The target is a type II toxin-antitoxin system PemK/MazF family toxin from Bacillota.

Target sequence: MTEIKRGKVYDVDLPSTSSHVQSGRRPCLVVQNNLGNTFSPTLIVVPLTTKIKKTHLPVHVVTSKNQMALCECILTISKEQIISYIKTLDEKTMKLIDRALSISLELEKEEIVLKH

Starting antibody Fv, numbered sequentially along each chain: VH: EVQLQQSGPELVQPGASVKISCKTSGYDVYFSYIHWVKQSHGKSLEWIGGIAEFYNLISYKQSFKDKATLTVDKSSSTAYMELNSLTSEDSAVYYCATQFFDYWGQGTLVTVSA VL: DILLTQSPAILSVSPGERVSFSCRASQSVEDNLHWFQQRINGSPRLLIEYATKLESGIPSRFSGSGSGTDFTLTINSVESEDIADYYCQQSNSDPTTFGSGTKLEIK

Predicted complex (target, then binder):
Amino acid sequence: MTEIKRGKVYDVDLPSTSSHVQSGRRPCLVVQNNLGNTFSPTLIVVPLTTKIKKTHLPVHVVTSKNQMALCECILTISKEQIISYIKTLDEKTMKLIDRALSISLELEKEEIVLKH
Amino acid sequence: EVQLQQSGPELVQPGASVKISCKTSGYDVYFSYIHWVKQSHGKSLEWIGGIAEFYNLISYKQSFKDKATLTVDKSSSTAYMELNSLTSEDSAVYYCATQFFDYWGQGTLVTVSA
Amino acid sequence: DILLTQSPAILSVSPGERVSFSCRASQSVEDNLHWFQQRINGSPRLLIEYATKLESGIPSRFSGSGSGTDFTLTINSVESEDIADYYCQQSNSDPTTFGSGTKLEIK
Repeated sequence: MTEIKRGKVYDVDLPSTSSHVQSGRRPCLVVQNNLGNTFSPTLIVVPLTTKIKKTHLPVHVVTSKNQMALCECILTISKEQIISYIKTLDEKTMKLIDRALSISLELEKEEIVLKH
Repeated sequence: EVQLQQSGPELVQPGASVKISCKTSGYDVYFSYIHWVKQSHGKSLEWIGGIAEFYNLISYKQSFKDKATLTVDKSSSTAYMELNSLTSEDSAVYYCATQFFDYWGQGTLVTVSA
Repeated sequence: DILLTQSPAILSVSPGERVSFSCRASQSVEDNLHWFQQRINGSPRLLIEYATKLESGIPSRFSGSGSGTDFTLTINSVESEDIADYYCQQSNSDPTTFGSGTKLEIK
């Protein structure tokens, strides 16, 4: 198992827990900070889907030509649910992910920051 | 099918500005990331910056921060790059490209006259 | 900024030969390394993404290998249409950077 880091995508076994949570084997992107990734038994992730729909929503980020991250679907999983490493997203895509997570959680009140 | 169509070649004097357009079809530039790349004659490719207007995200390579300005017009699905205070070192072909670099414009030649 | 050094600067080969292009990164880029072809007067064309994944519509004579800092693009059997400049590009860290390029010539 490679070292778990923010920006890495893993195949994850998601048990059925509610009607609103995706279940079964699914690629998930780690969005937890790396201190937590090192020392916590749990991870914060978002699922990826191959159904590229509703790309006009700021919380849906295309991560490859055939995959999209659902940044409104923030999950906590156990490290034991990880099956295998899939890939690492590039820094540009992670900047889009960061923006989408901020929007999903209303972390920043908007000021126009276009000048830098 | 994705297509990026850039504006035609420019011959300009030192100190002037130029605005290059990149009109997209099959790729909605307002909702999607667009890159801009410089290629000086006989040389490699250099990333200038990119814009994802929907996310209010504009990124520049540090060396282009005071040289280039990136904008998008949603209604025409067109991205723009303005280059200011042109010098002979700005003479190059300039490209736009989609988020994953799988589609490129045809390039716009900018020549800054001596 | 991550420097990508391509070698050699020029490759001159006969049709049908196997050719390899080298790209070395100044620090690890994991598998976020991509290969482009640029024919004279043309736009760059994506060949390989993520070090090894052949882009749709690219002939199978092209392949990529490597990870971390050392990467190779291979053309199994060179054809005359392969005359072009070849560039590697890393997307691991901002700013994204391109290699110095290798020119392929056919004897």

Every structure and outcome here comes from comparing computed models, and nothing has been measured.

Is the heavy Y55H mutant predicted to bind worse than the starting design, our initial reference? No, it is equivalent. In CDR-H2, the tyrosine rests against target P58, L96 and R99 and hydrogen-bonds to the backbone of target H60. The smaller histidine keeps only the L96 packing and a bond from its own backbone to R99. Light N32 gains a hydrogen bond to the target T88 backbone, which may offset the loss. The reference keeps tyrosine.

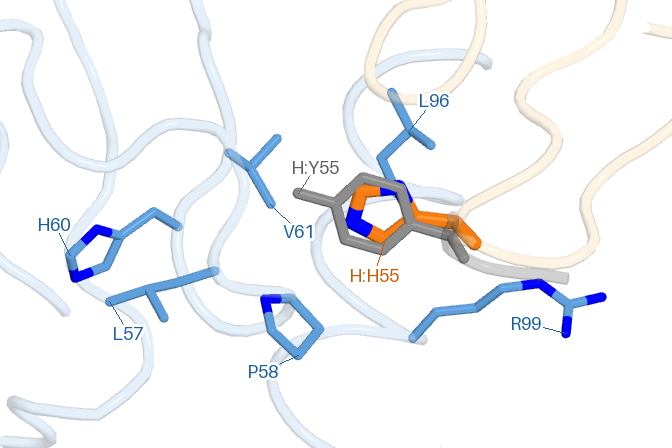
Heavy Y55H among target P58, H60, L96 and R99, with the old side chain gray, the new one orange and target residues blue. Only one of the repeated predictions is pictured each time, with dashes for its possible hydrogen bonds; the text goes by what most predictions agree on, which may be fewer bonds.

With heavy I58F, does the model make the binder less sticky toward the target? No, equally sticky. This CDR-H2 isoleucine only grazes target L114, and phenylalanine finds no lasting partner. A larger hydrophobic group presumably offers little where it has no surface to cover, and isoleucine stays.

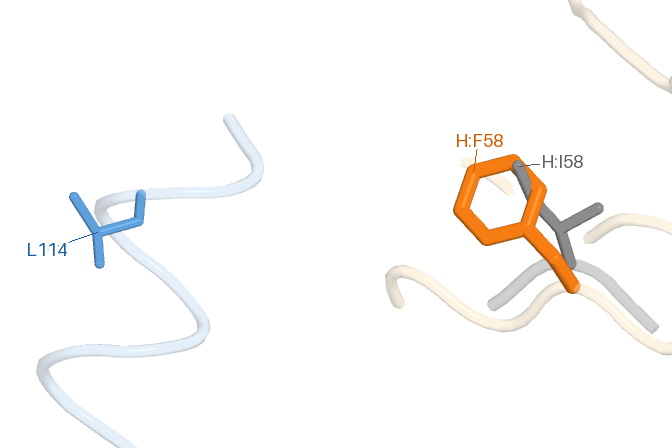
Heavy I58F beside target L114.

If we make light D94H, should we expect a stronger or a weaker binder? Neither; it is comparable. The CDR-L3 aspartate forms salt bridges with K92 and K95 on a target helix, but also lies against the like-charged target E91. Histidine still packs on E91 and hydrogen-bonds to K95, while new hydrogen bonds join heavy S59 to target K95 and light N32 to the target T88 backbone. Lost attraction and relieved repulsion may roughly cancel. Aspartate is retained.

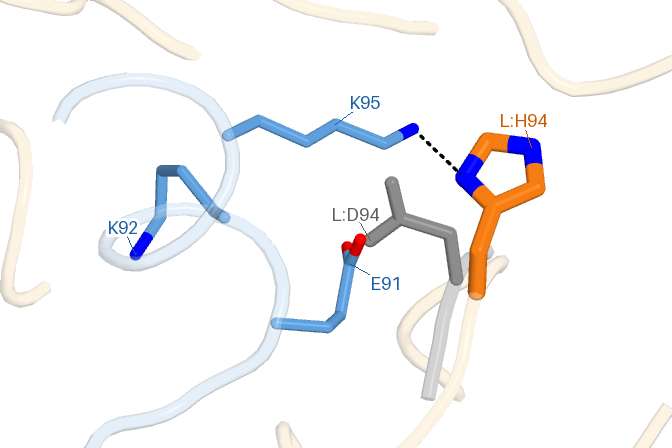
Light D94H with target E91, K92 and K95.

Does light N92Y come out worse at binding in the prediction? No, it is better, and it becomes the reference. Asparagine and tyrosine alike barely reach target E91 from this CDR-L3 position, so direct contact does not explain the gain. Elsewhere, light D31 now hydrogen-bonds to target Y85 and light N32 to the target T88 backbone, although light E49 loses its salt bridge to target K65. The ring may help by settling the neighboring CDR-L1 against that target strand.

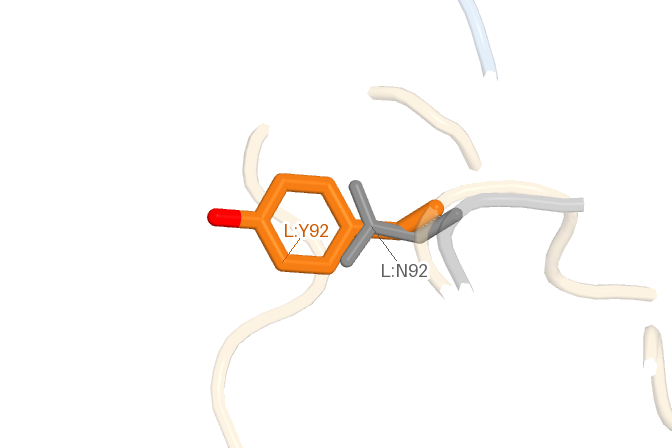
Light N92Y, with no target residue near enough to be drawn.

Does light D94L leave the binder less sticky in the model? No, about as sticky as the reference. Leucine gives up the salt bridge to target K95 and sheds the repulsion from target E91. It keeps the backbone hydrogen bond to E91 and packs against target E91, K92 and K95, whose side chains have hydrocarbon stems. Light Y92 gains a backbone bond to E91, while light D31 lets go of target Y85. As with histidine, the charge seems exchangeable, and the reference is unchanged.

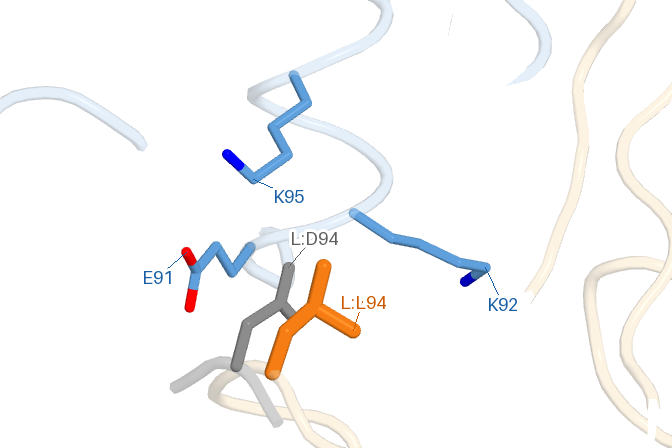
Light D94L with target E91, K92 and K95.

Would you call light S93T a stronger or a weaker predicted binder? Neither; it is comparable. The CDR-L3 serine hardly meets target E91, whereas threonine hydrogen-bonds to it, and the light Y92 backbone bonds to it too. New hydrogen bonds need not bring a net gain, perhaps because they replace bonds to water. Serine stays.

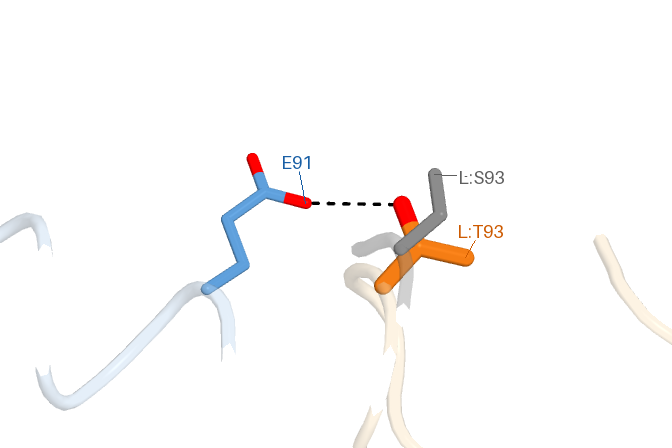
Light S93T beside target E91.

Is light S91Y computed to bind worse than the reference? No, it binds better in the model and is carried forward. Both residues pack from CDR-L3 against D90 in a target loop, but a ring can cover more surface than serine. Light Y92 now leans on target T88, light E49 regains its salt bridge to target K65, and light E30 replaces light D31 as the partner of target Y85. Light N32 loses its bond to the T88 backbone. A fuller fit around D90 and T88 plausibly outweighs that loss.

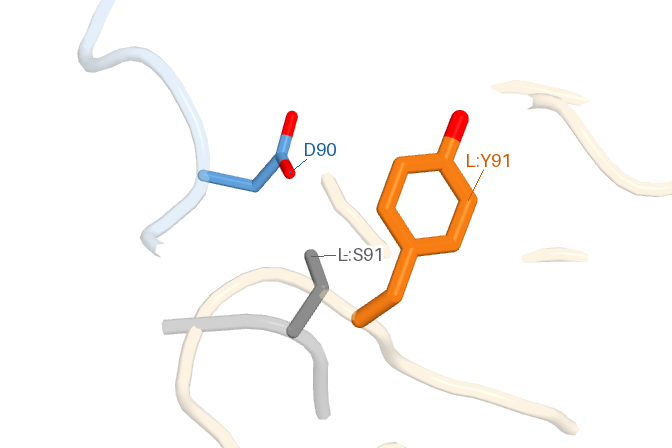
Light S91Y against target D90.

With light Y92D, do we expect the binder to become less sticky? Yes, far less. In the reference, the tyrosine packs on target T88 and shares a backbone hydrogen bond with target E91. With aspartate the model finds no reliable binding arrangement, so there are no new contacts to read. A likely reason is that it both removes the ring and brings negative charge near the acidic target D90 and E91. Tyrosine is kept.

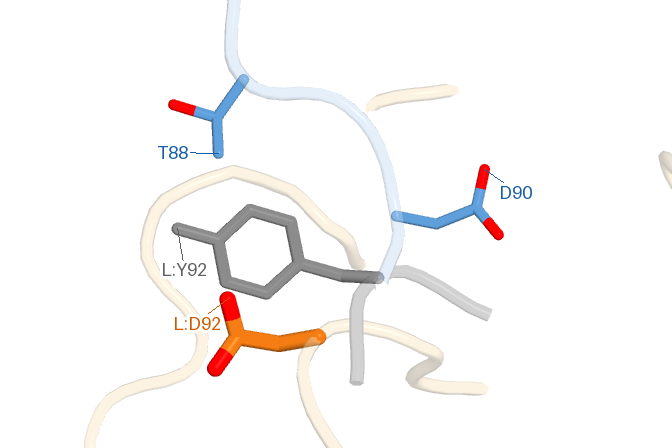
Light Y92D near target T88 and D90.

If heavy E53L is made, is the modelled binder stronger or weaker? Weaker. Neither glutamate nor leucine holds a steady target contact from this CDR-H2 position, and the only other change is added packing of light D94 on target K92. The contacts do not explain the decline. Glutamate stays in the reference.

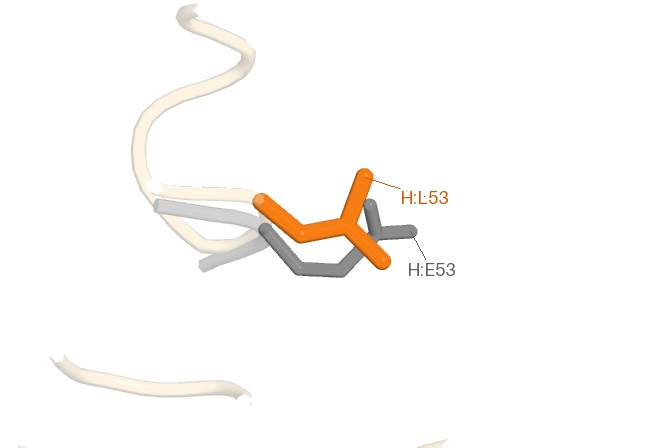
Heavy E53L, with no target residue close enough to be drawn.

Is the light Y91R mutant predicted to be worse at binding? No, it is better, and it takes over as the reference. Arginine preserves the packing on target D90 and adds a salt bridge to it, along with a backbone hydrogen bond to target E91. The binder also shifts: light D31 packs on target Y85 and takes over the hydrogen bond to it from light E30, which now rests on target T88. Heavy N56 loses a bond to target R99, and heavy D102 eases away from target K65. Arginine probably suits this spot because it combines bulk with a charge opposite to that of D90.

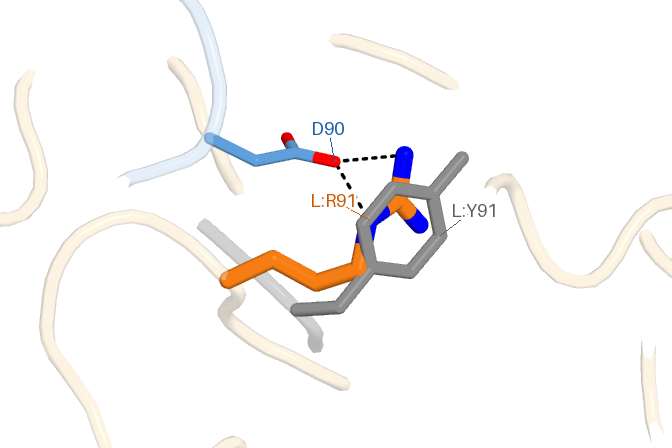
Light Y91R against target D90.

Does light E55M make the binder less sticky, according to the model? Yes, much less. This CDR-L2 glutamate forms a salt bridge with K65 in a target loop, and the uncharged methionine makes no stable target contact. The light R91 salt bridge to target D90 also disappears, as do the contacts of light E30 and D31 with target T88. The charge pair may help position the whole light chain, and glutamate is retained.

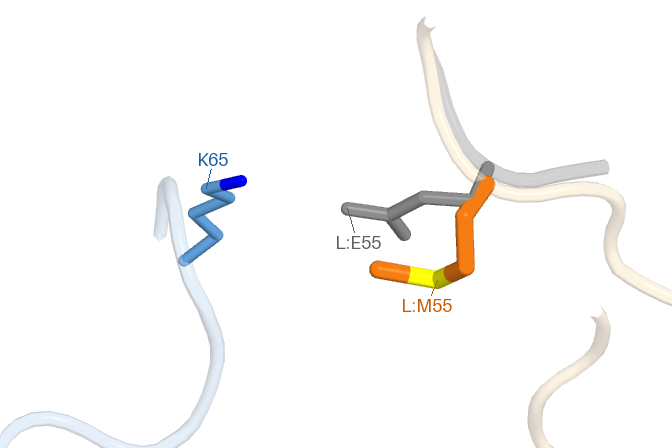
Light E55M near target K65.

Should we expect light Y50Q to give a stronger or a weaker binder? A far weaker one. The CDR-L2 tyrosine packs against K87 on a target strand, whereas glutamine merely brushes target K87 and T88. Also lost are the packing of light D31 on target Y85, the light R91 salt bridge to target D90 and the light T96 hydrogen bond to target K92. A flat ring likely gives the long lysine a support that a flexible amide cannot. Tyrosine stays.

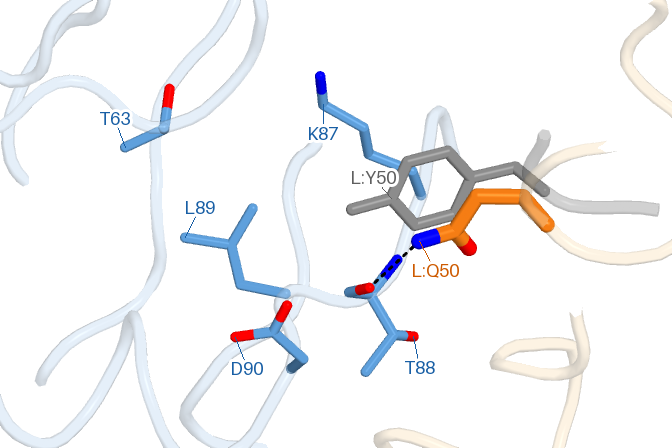
Light Y50Q near target K87, T88 and D90.

Is light D94E worse at binding than the reference in the prediction? Yes, far worse, although the charge is the same. Glutamate keeps the salt bridge to target K95 and the hold on target E91, but loses both packing and salt bridge with target K92. Light D31 comes away from target Y85 and K87, and light E30 trades packing on target T88 for a hydrogen bond. Histidine and leucine were tolerated in earlier references, so a missing K92 salt bridge is unlikely to be the whole story. The longer acid may sit poorly in the shifted arrangement. Aspartate remains.

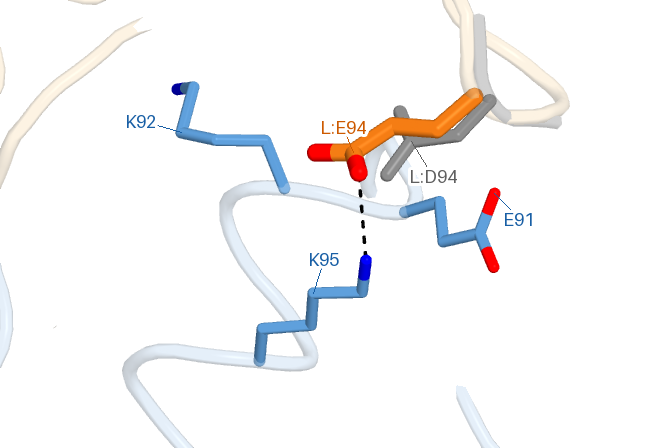
Light D94E with target E91, K92 and K95.

With heavy D102G, is the binder predicted to become less sticky? Yes, by a wide margin. The CDR-H3 aspartate only skims target K65, yet with glycine the model cannot place the binder with any confidence. So faint a contact hardly accounts for that. Glycine may loosen the loop, or the negative charge near K65 may matter at a distance. The substitution is dropped.

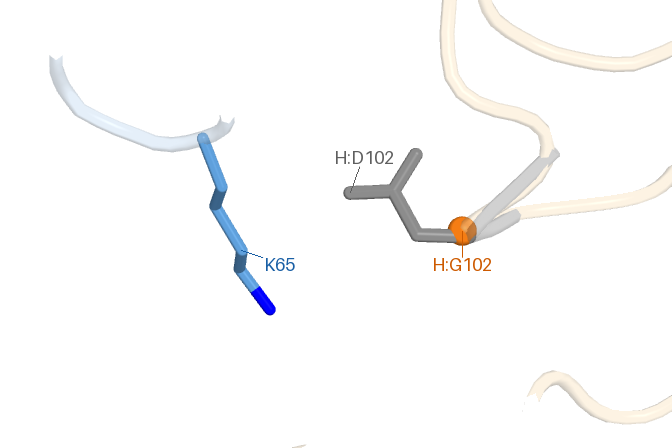
Heavy D102G laid onto the reference's pose, near target K65.

If light E55G is made, would you call the computed binder stronger or weaker? Much weaker. Glycine gives up the salt bridge to target K65 and offers no steady contact in its place. Packing is lost between heavy L57 and target R99, light E30 and target T88, and light D31 and target K87. New hydrogen bonds, from heavy Y55 to the target H60 backbone and light E30 to T88, do not make up for it. Since methionine fares badly too, the missing charge is the likeliest common cause, and glutamate stays.

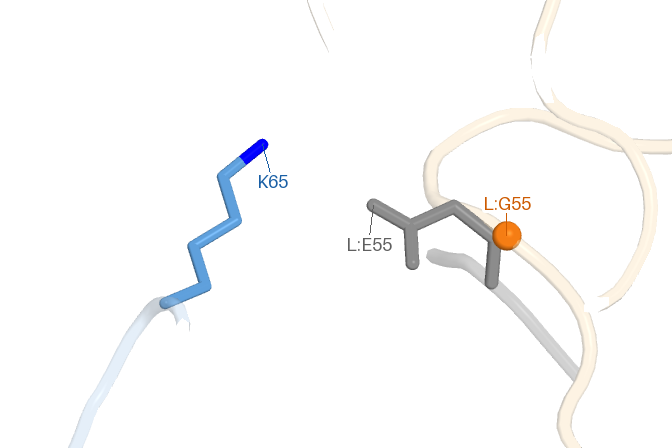
Light E55G near target K65.

Does the model make heavy D28Y a worse binder than the reference? Yes, far worse. The CDR-H1 aspartate scarcely reaches target H56, while tyrosine packs on target T55. Across the interface, however, light D31 loses its packing on target Y85 and K87, and light E30 swaps packing on target T88 for a hydrogen bond. The local contact does not explain the drop, though the ring might tilt the binder away from its light-chain contacts. Aspartate is kept.

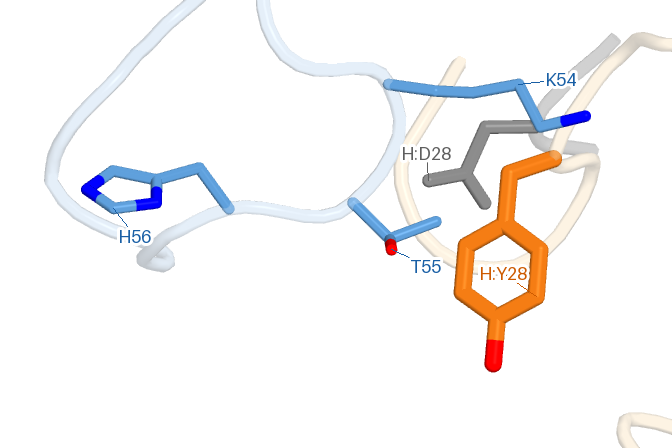
Heavy D28Y near target K54, T55 and H56.

The best design overall is therefore the reference carrying light S91R+N92Y, with position 91 reached by way of tyrosine. It is predicted to bind far better than the starting design, and its modelled interface is a confident one.

Final sequence: VH: EVQLQQSGPELVQPGASVKISCKTSGYDVYFSYIHWVKQSHGKSLEWIGGIAEFYNLISYKQSFKDKATLTVDKSSSTAYMELNSLTSEDSAVYYCATQFFDYWGQGTLVTVSA VL: DILLTQSPAILSVSPGERVSFSCRASQSVEDNLHWFQQRINGSPRLLIEYATKLESGIPSRFSGSGSGTDFTLTINSVESEDIADYYCQQRYSDPTTFGSGTKLEIK

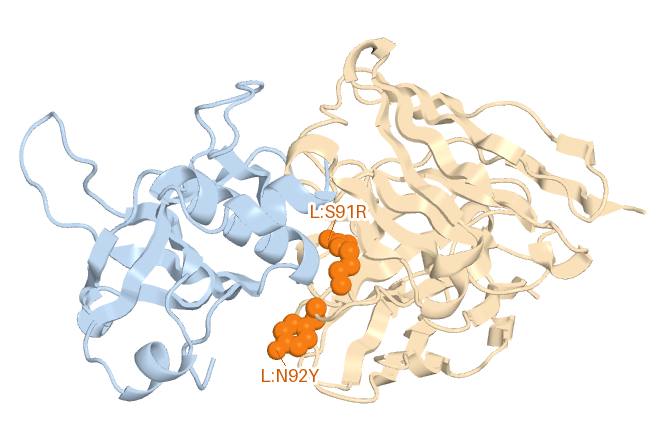
The whole final complex, with the target pale blue, the binder pale orange and the side chains that differ from the start as orange spheres.

So what does this target want from a binder? The predictions favor a long, positive side chain at light 91 to pair with target D90, and a tyrosine at light 92 beside target T88. They favor an aromatic ring at light 50 against target K87 and an acid at light 55 facing target K65. Aspartate suits light 94, between target K92 and K95, though histidine and leucine were comparable in earlier references.

Around these positions, light E30, D31 and N32 hold target K8, Y85, K87, T88 and D90. The heavy chain supplies mostly aromatic and hydrophobic packing: Y33, H35 and W47 on target K92, F54, Y55 and L57 across target P58, L96 and R99, and F100 along target V62 to S64. Of these supporting residues only heavy Y55 was varied, and it tolerates histidine.

The predictions argue against an acid at light 92, glutamate at light 94, and removing the ring at light 50 or the charge at light 55. They also favor keeping heavy D28, E53 and D102, where the substitutions tried all weaken modelled binding even though these residues have little or no contact with the target.